The target was a YadA family autotransporter adhesin from Glaesserella parasuis, possibly a single domain of it: RIQNVAPGLISEQSTDAINGSQLYSLISQHKVQMGDIHNKINRNNKALRAGIAGSNAAAGLPQVYLPGKSMIAASAGTFKGQSALAVGYSRASDNGKLILKLQGNANTSGEMGGSVGVGYQW

The starting binder was a 64-residue minibinder: SHASKAEMKRLLKRNMDRNAAFVRRLDAAGPESGFSPNDIRPMNEGIDEALAFGLRMIDENFPD

Predicted complex (target, then binder):
């Protein structure tokens, strides 16, 4: 056991000894940084799962099927513990050839999504 | 974190405002869009009704 070591220079060219307080400080700093990274990964993961729940909700929205008619709809979606609600509006043109579908969704993690679709049928 | 009811409602309104903007572009494009003025009016009204429906669903089914 080597005692009474003054703080050494930490550099690429240094051959100084490092004391226990220097190592403790670096390890403690690393632990804080790793904790922060872990928390960011978890928050990002939750937000992405919630976005997918929103996409699932949008995919479940019913669509109008009669010419000249409109439909409003709601759908719920889930993914890996996250939930979302989508609402939609769809319209078939008077001749029935065009379908417009609009939607917006919001989720339990504060994310949102939306889409616009146009279809042609014959 | 967990979004509040009020936050979910604001997000939904923002989404539906973007959908309304798309309908304005369809209207500006005129007949080339394939949708007539008889289609455009219900689209605007339908967006407002869909939003109202969604806000009610949030109020009834999600915690504060």
């Amino acid at each position: 056991r080597i005692q009474n070591v003054a703080p050494g220079l930490i550099s690429e060219q240094s051959t100084d000894a490092i004391n226990g307080s220097q190592l403790y400080s670096l390890i403690s700093q690393h632990k804080v940084q790793m904790g922060d990274i872990h928390n960011k990964i978890n928050r990002n993961n939750k937000a992405l799962r919630a976005g997918i729940a929103g996409s699932n909700a949008a995919a479940g929205l019913p669509q109008v099927y009669l010419p000249g008619k409109s439909m409003i709809a709601a759908s719920a979606g889930t993914f890996k513990g996250q939930s979302a609600l989508a609402v939609g509006y769809s319209r078939a043109s008077d001749n029935g050839k065009l379908i417009l579908k609009l939607q917006g969704n919001a989720n339990t993690s504060g994310e949102m999504g939306g889409s616009v679709g146009v279809g042609y049928q014959w | 974190s967990h979004a509040s009811k009020a936050e979910m409602k604001r997000l939904l309104k923002r989404n539906m405002d973007r959908n309304a903007a798309f309908v304005r572009r369809l209207d500006a494009a005129g007949p080339e869009s394939g949708f007539s003025p008889n289609d455009i009016r219900p689209m605007n009204e339908g967006i407002d009704e869909a939003l109202a429906f969604g806000l009610r669903m949030i109020d009834e089914n999600f915690p504060d």

The site was a largely hydrophobic face of the target's β-strands. The binder's first helix lay along the target's Leu102 to Val116, its second helix crossed Ile72, Leu85, Tyr89 and Arg91, and the loop between the helices reached Leu98 and Leu100.

Nothing was measured in the lab: structures and outcomes alike were computed, with a prediction model scoring each interface. Each candidate carried replacements in the binder and was compared with the baseline, the best design up to that point.

The first candidate was p.His2Lys/p.Leu11Ile/p.Asn15Gln. His2 had only grazed the target, and Leu11 had packed on the target's Ala106, Gly110 and Met112. Asn15 had touched Gly104 and Met112 and hydrogen-bonded to the backbone of Asn105 and Gly113. The prediction was essentially unchanged, and the baseline stayed. Ile11 added the target's Glu111, while Gln15 lost the hydrogen bonds and lay over Gly104, Gly113 and Gly114. Such a tie could mean either neutral replacements or opposing effects.

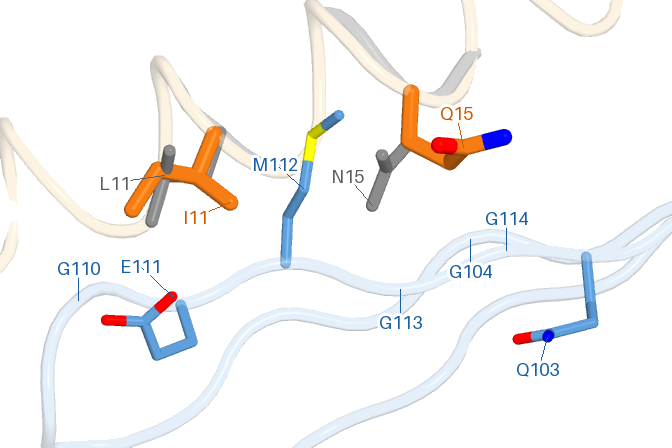
Close-up of p.Asn15Gln/p.Leu11Ile near the target's Gly104 and Gly110 to Gly114, with old side chains gray, new ones orange and target residues blue. The close-ups each come from a single predicted structure, whose polar contacts are dashed; the text counts only contacts that most of the models share.

In p.Arg18Met/p.Phe35Ile, Arg18 had brushed the target's Met112, and the loop residue Phe35 had rested on Ser93, Leu98 and Leu100. This candidate came out far behind in the prediction, with no reliable placement on the target. Isoleucine may have covered the two leucines less well than a flat ring, though the loss of Arg18 could also have mattered.

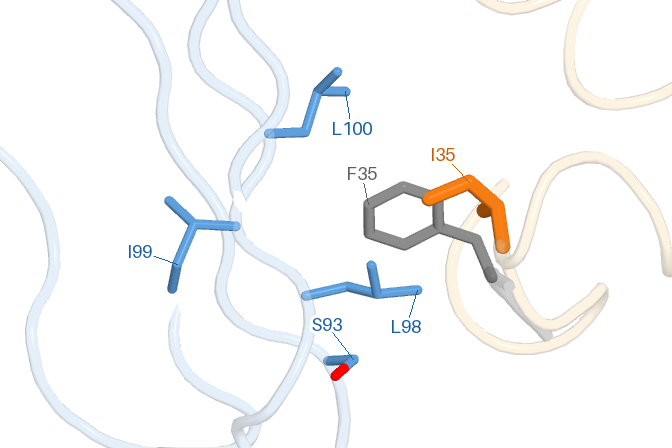
Position 35 in p.Phe35Ile, with the target's Ser93, Leu98 and Leu100.

Next came p.Phe22Leu/p.Ile47Lys/p.Phe53Leu. Phe22 had contacted the target's Val116, Ile47 its Leu102, and Phe53 its Ile72 to Ala74. The result was far inferior by the score, and the model could not settle on a complex. Placing lysine's charge beside a leucine was one plausible cost, but two aromatic rings had been removed as well.

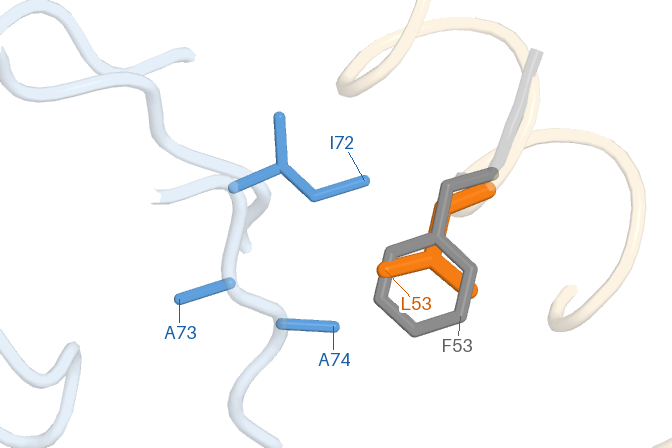
The replacement p.Phe53Leu beside the target's Ile72, Ala73 and Ala74.

The replacement p.Asn15Gln was then tested alone, at the residue that had hydrogen-bonded to the backbone of the target's Asn105 and Gly113. It gave a better predicted binder and became the baseline. Gln15 again lay over Gly104, Gly113 and Gly114 without those bonds, and the binder's Leu12 gained contact with Asn105. Glycines leave a strand's surface open, so the longer side chain probably filled the space better. In hindsight, the other replacements in the first candidate seemed together to have cancelled this gain.

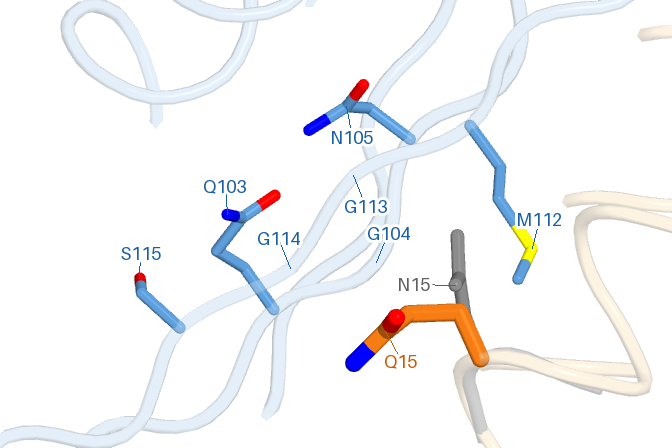
Position 15 in p.Asn15Gln, with the target's Gly104, Asn105, Gly113 and Gly114.

The candidate p.Val23Tyr/p.Met43Leu/p.Gly46Val altered one extensive contact and two marginal ones. Met43 had packed on the target's Tyr89, Arg91 and Leu100, with its backbone hydrogen-bonded to Tyr89. Val23 had skimmed Leu102, and the binder's Gly46 had skimmed Ile72 and Tyr89. The combination was computed to be strongly unfavorable, and no trustworthy arrangement emerged. Added bulk at 23 and 46 may have crowded the interface, or branched leucine may have fitted worse than flexible methionine.

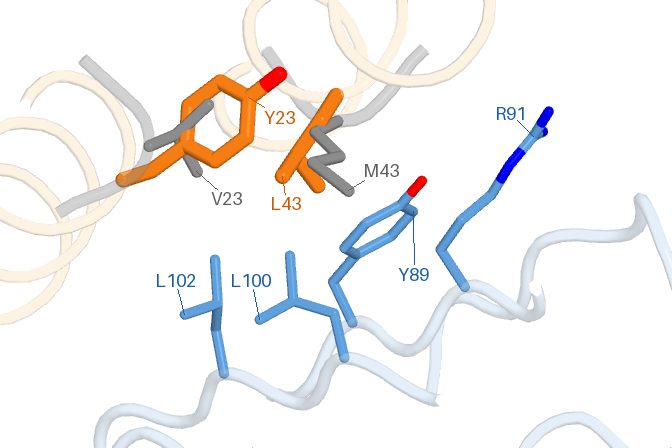
The replacements p.Met43Leu/p.Val23Tyr near the target's Tyr89, Arg91, Leu100 and Leu102.

With p.Leu12Asn/p.Gln15Ile/p.Met43Trp, both helices changed. Leu12 had touched the target's Val87, Gly104 and Asn105, Gln15 had covered the glycines, and Met43 had sat among Tyr89, Arg91 and Leu100. This was a much poorer predicted binder, whose position on the target was uncertain. A polar group against valine, a β-branched residue over the glycines and a bulky indole at 43 were all possible causes.

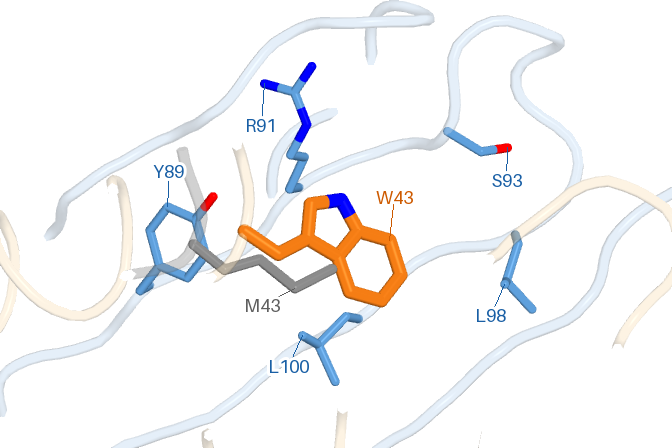
Position 43 in p.Met43Trp, among the target's Tyr89, Arg91 and Leu100.

In p.Phe35Tyr/p.Asp39Lys, Phe35 had lain on the target's Ser93, Leu98 and Leu100, and Asp39 had formed a salt bridge with Arg91 while sitting near the like-charged Asp94. By the score it was far inferior, and it lacked a dependable binding mode. Lysine would have turned attraction to Arg91 into repulsion, although the new hydroxyl near the leucines could have contributed.

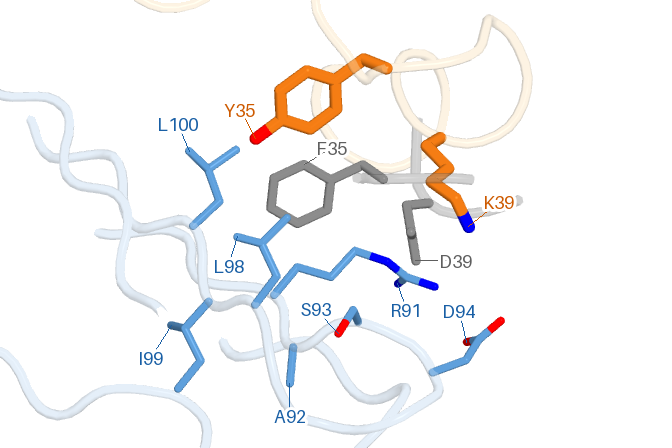
The replacements p.Asp39Lys/p.Phe35Tyr beside the target's Arg91, Asp94, Leu98 and Leu100.

The next candidate was p.Leu11Ala/p.Phe22Tyr/p.Phe53Val. In the baseline, Leu11 had met the target's Gly110 to Met112, Phe22 its Val116, and Phe53 its Ile72 to Ala74. It came out ahead in the prediction, and all three replacements were carried forward. Ala11 touched only Met112, Tyr22 kept Val116, and Val53 hardly reached the target. The binder's His2, Ala3 and Gln15 gained contacts with Thr108, Ser109 and Met112 respectively, while its Glu49 and Phe62 lost Ile72 and Leu85. Smaller side chains may have let the helices reseat, but no single replacement could be credited.

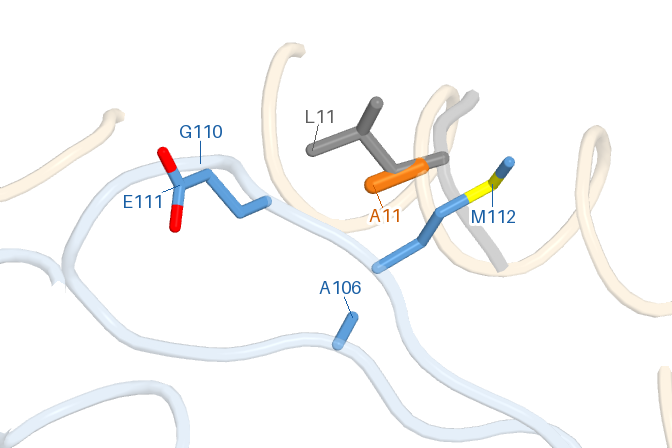
Position 11 in p.Leu11Ala, with the target's Ala106, Gly110, Glu111 and Met112.

Two aromatic rings entered with p.Leu12Tyr/p.Met57Phe. Leu12 had packed on the target's Val87, Gly104 and Asn105, and Met57 on Ala74 and Leu85. The pair was computed to be highly unfavorable. Tyr12 retained only Gly104 and Phe57 only Leu85. The binder's Met16 and Ala50 also lost Val87, though its Val53 gained it. The rigid rings probably disturbed the close fit around that valine.

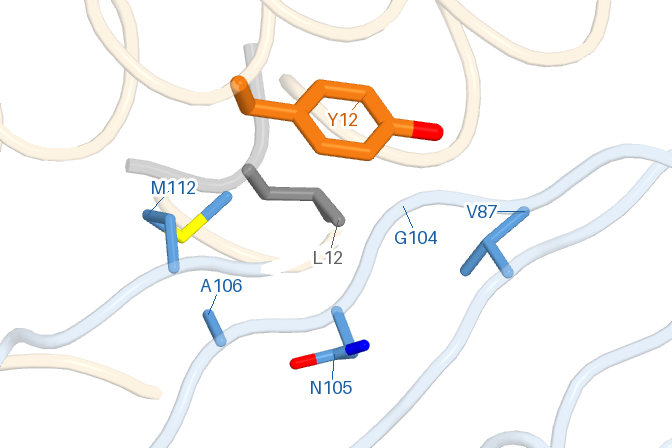
The replacement p.Leu12Tyr near the target's Val87, Gly104 and Asn105.

In p.Gln15Tyr/p.Pro42Val/p.Gly54Val, Gln15 had spanned the target's glycines and Met112. Pro42 had packed on Arg91 with a backbone hydrogen bond to Tyr89, and Gly54 had lightly touched Leu85 and Val87. The candidate fell far behind in the prediction. Val42 kept proline's contacts, but Tyr15 lost Gly104. Val54 now pressed on the target's Val87, which the binder's Leu12 left, and Asp39 no longer packed on Arg91. Despite some new contacts elsewhere, the extra bulk seemed to have shifted the helices.

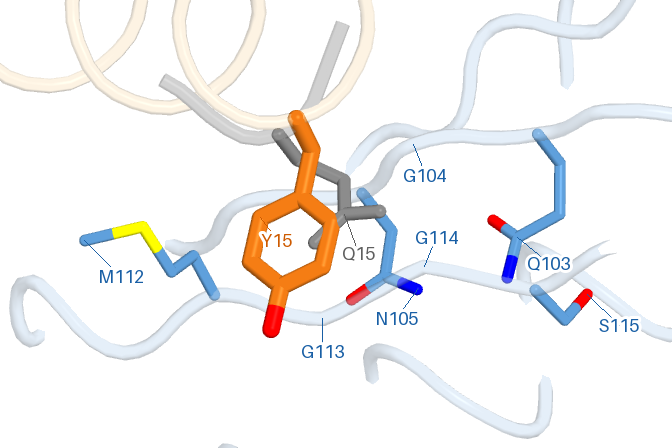
Position 15 in p.Gln15Tyr, over the target's Gly104, Met112, Gly113 and Gly114.

The candidate p.Phe35Thr/p.Ala50Asn put polar residues at two nonpolar positions. Phe35 had covered the target's Leu98 and Leu100, and Ala50 had faced Ile72 and Val87. It was a far poorer predicted binder and could not be placed with confidence. Either replacement might have been costly, since hydrocarbon side chains offer polar groups no hydrogen bonds in exchange for lost water.

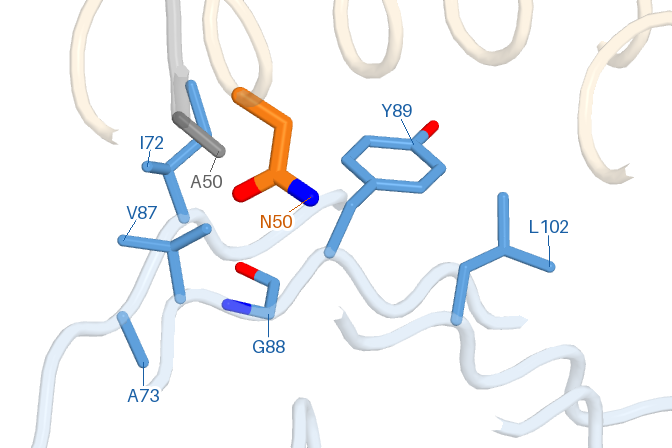
The replacement p.Ala50Asn beside the target's Ile72 and Val87.

In p.Arg14Lys/p.Gln15Leu/p.Arg18Gln, all three original residues had touched the target's Met112, and Gln15 had also covered the glycines. The score ranked this candidate as far inferior. Lys14 and Leu15 kept the same partners, whereas Gln18 made no lasting contact. These small differences explained little of so large a drop, though glutamine's amide or arginine's reach may have mattered.

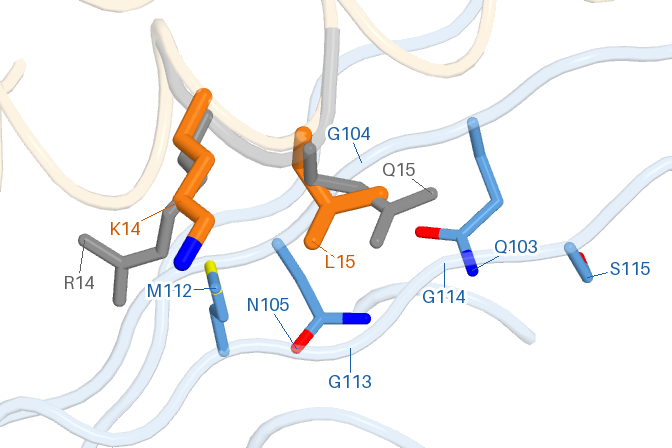
The replacements p.Gln15Leu/p.Arg14Lys near the target's Gly104, Met112, Gly113 and Gly114.

Then came p.Leu12Tyr/p.Gly34Asp/p.Asp39Glu. Leu12 had contacted the target's Val87, Gly104 and Asn105, Gly34 had just reached Leu98, and Asp39 had paired with Arg91. The prediction put it far behind, without a credible docking position. Tyr12 had now appeared in two heavy losses, which suggested a poor fit. However, replacing the loop glycine or lengthening the acid near the target's Asp94 could also have hurt.

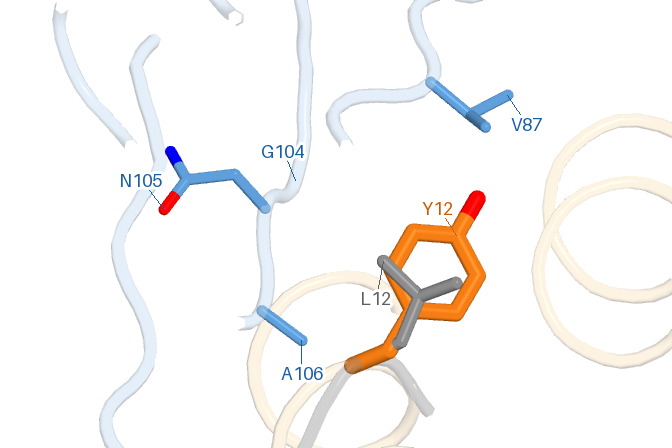
Position 12 in p.Leu12Tyr, with the target's Val87, Gly104, Asn105 and Ala106.

In p.Glu7Asp/p.Ile47Lys, Glu7 had been at the fringe of the target's Gly110, and Ile47 had packed on Leu102. The change was computed to be very unfavorable. Asp7 had no persistent contact, while Lys47 still lay against Leu102. A charge in hydrophobic surroundings was the likelier cost, in keeping with the earlier Lys47 candidate, but aspartate's weaker preference for helices may have added to it.

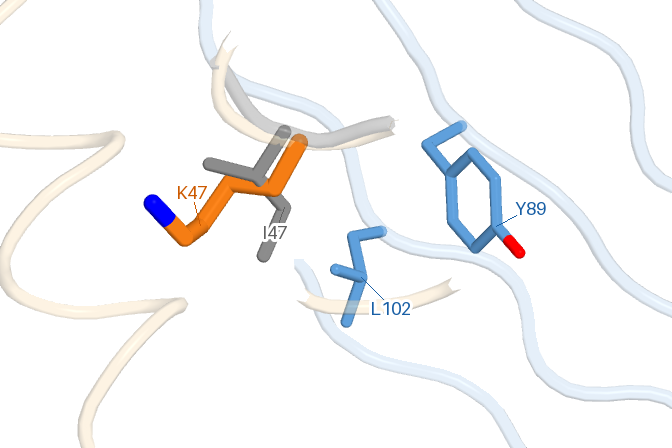
The replacement p.Ile47Lys beside the target's Tyr89 and Leu102.

The candidate p.Ile47Val/p.Pro63Glu changed the same neighbor of the target's Leu102, along with a tail proline that had made no regular contact. It was superior by the score and became the baseline. Val47 only grazed Tyr89 and Leu102, and Glu63 stayed clear of the target, yet the binder's Leu26 gained Leu100 and its Phe62 regained Leu85. A smaller, still nonpolar residue at 47 may have allowed closer packing elsewhere, though an effect of the altered tail could not be excluded.

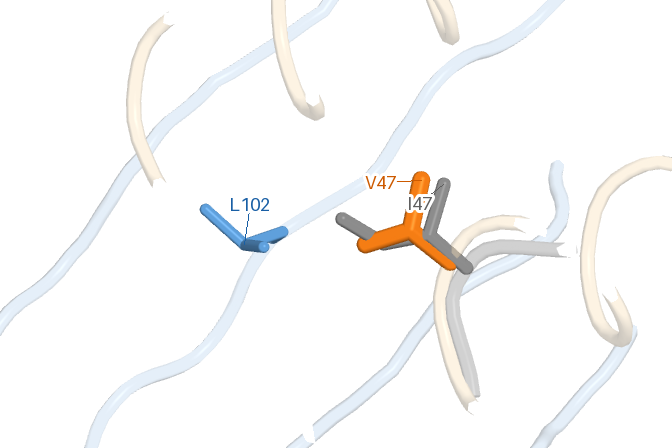
Position 47 in p.Ile47Val, with the target's Leu102.

The single replacement p.Pro42Ala removed a ring that had rested on the target's Arg91, at a residue whose backbone bonded to Tyr89. It drew level in the prediction and was not kept. Ala42 preserved both interactions, so they apparently did not require proline. The binder's Ser36 and Asn38 gained hydrogen bonds to Asp94 and its Phe35 reached Ser93, while Ala50 lost Val87.

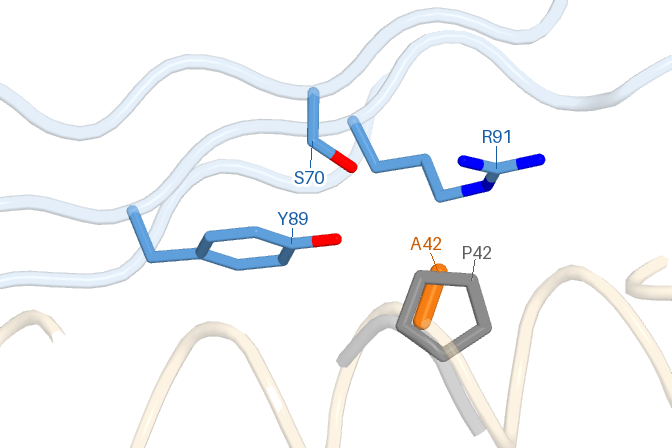
The replacement p.Pro42Ala near the target's Ser70, Tyr89 and Arg91.

In p.Arg25Glu/p.Pro42Ala/p.Leu55Tyr, that replacement at the Tyr89 and Arg91 contact was joined by two at residues that had not stably touched the target. The outcome was computed to be about neutral, leaving the baseline in place. Ala42 behaved as before, and neither Glu25 nor Tyr55 engaged the target, which probably explained why they were tolerated.

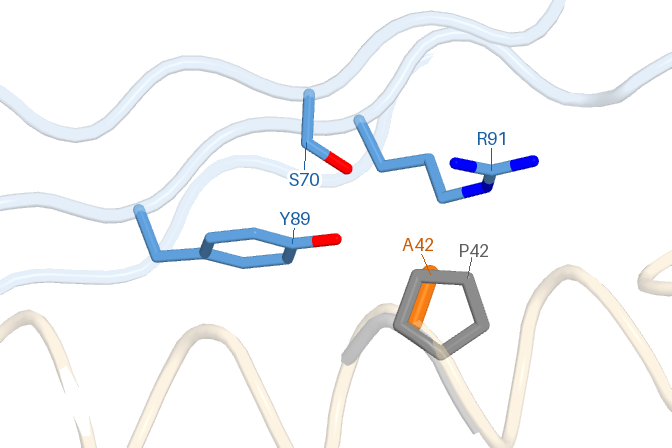
Position 42 in p.Pro42Ala, with the target's Ser70, Tyr89 and Arg91.

The best design overall therefore carried p.Leu11Ala/p.Asn15Gln/p.Phe22Tyr/p.Ile47Val/p.Phe53Val/p.Pro63Glu. It was a far better predicted binder than the start, with a confidently modelled interface.

Its sequence was: SHASKAEMKRALKRQMDRNAAYVRRLDAAGPESGFSPNDIRPMNEGVDEALAVGLRMIDENFED

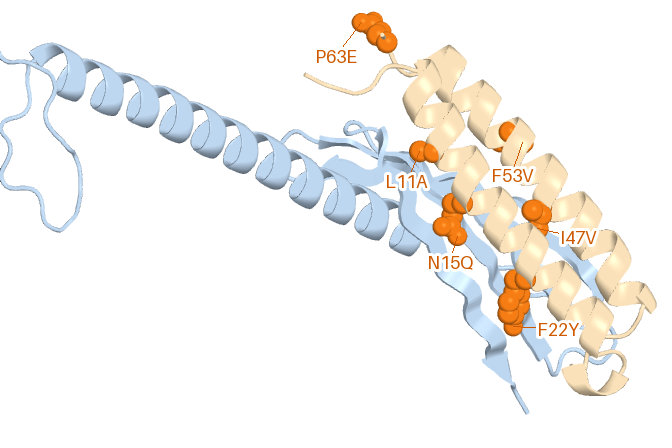
The whole final complex, with the target pale blue, the binder pale orange and side chains that differ from the start as orange spheres.

Taken together, the predictions favored close, largely nonpolar coverage of the target's strands. On the binder's first helix, they favored glutamine at 15 over the target's glycines, the only gain traced to a single replacement. Around it, the best design had Leu12 on the target's Val87, Ala11, Arg14 and Arg18 on Met112, Asn19 bonded to the backbone of Gln103, and an aromatic ring at 22 on Val116. In the loop and second helix, they favored keeping Phe35 on the target's Leu98 and Leu100, Asp39 paired with Arg91, flexible Met43 by Tyr89 and Met57 by Leu85. Small nonpolar residues suited binder positions 47, 50 and 53, while 42 accepted proline or alanine.

The choices to avoid, with the caution that each was seen only in combination, were lysine at 39 or 47, polar residues at 12, 35 or 50, and added bulk at 12, 15, 43, 46, 54 or 57. On this target, the predictions favored a snug fit over larger side chains.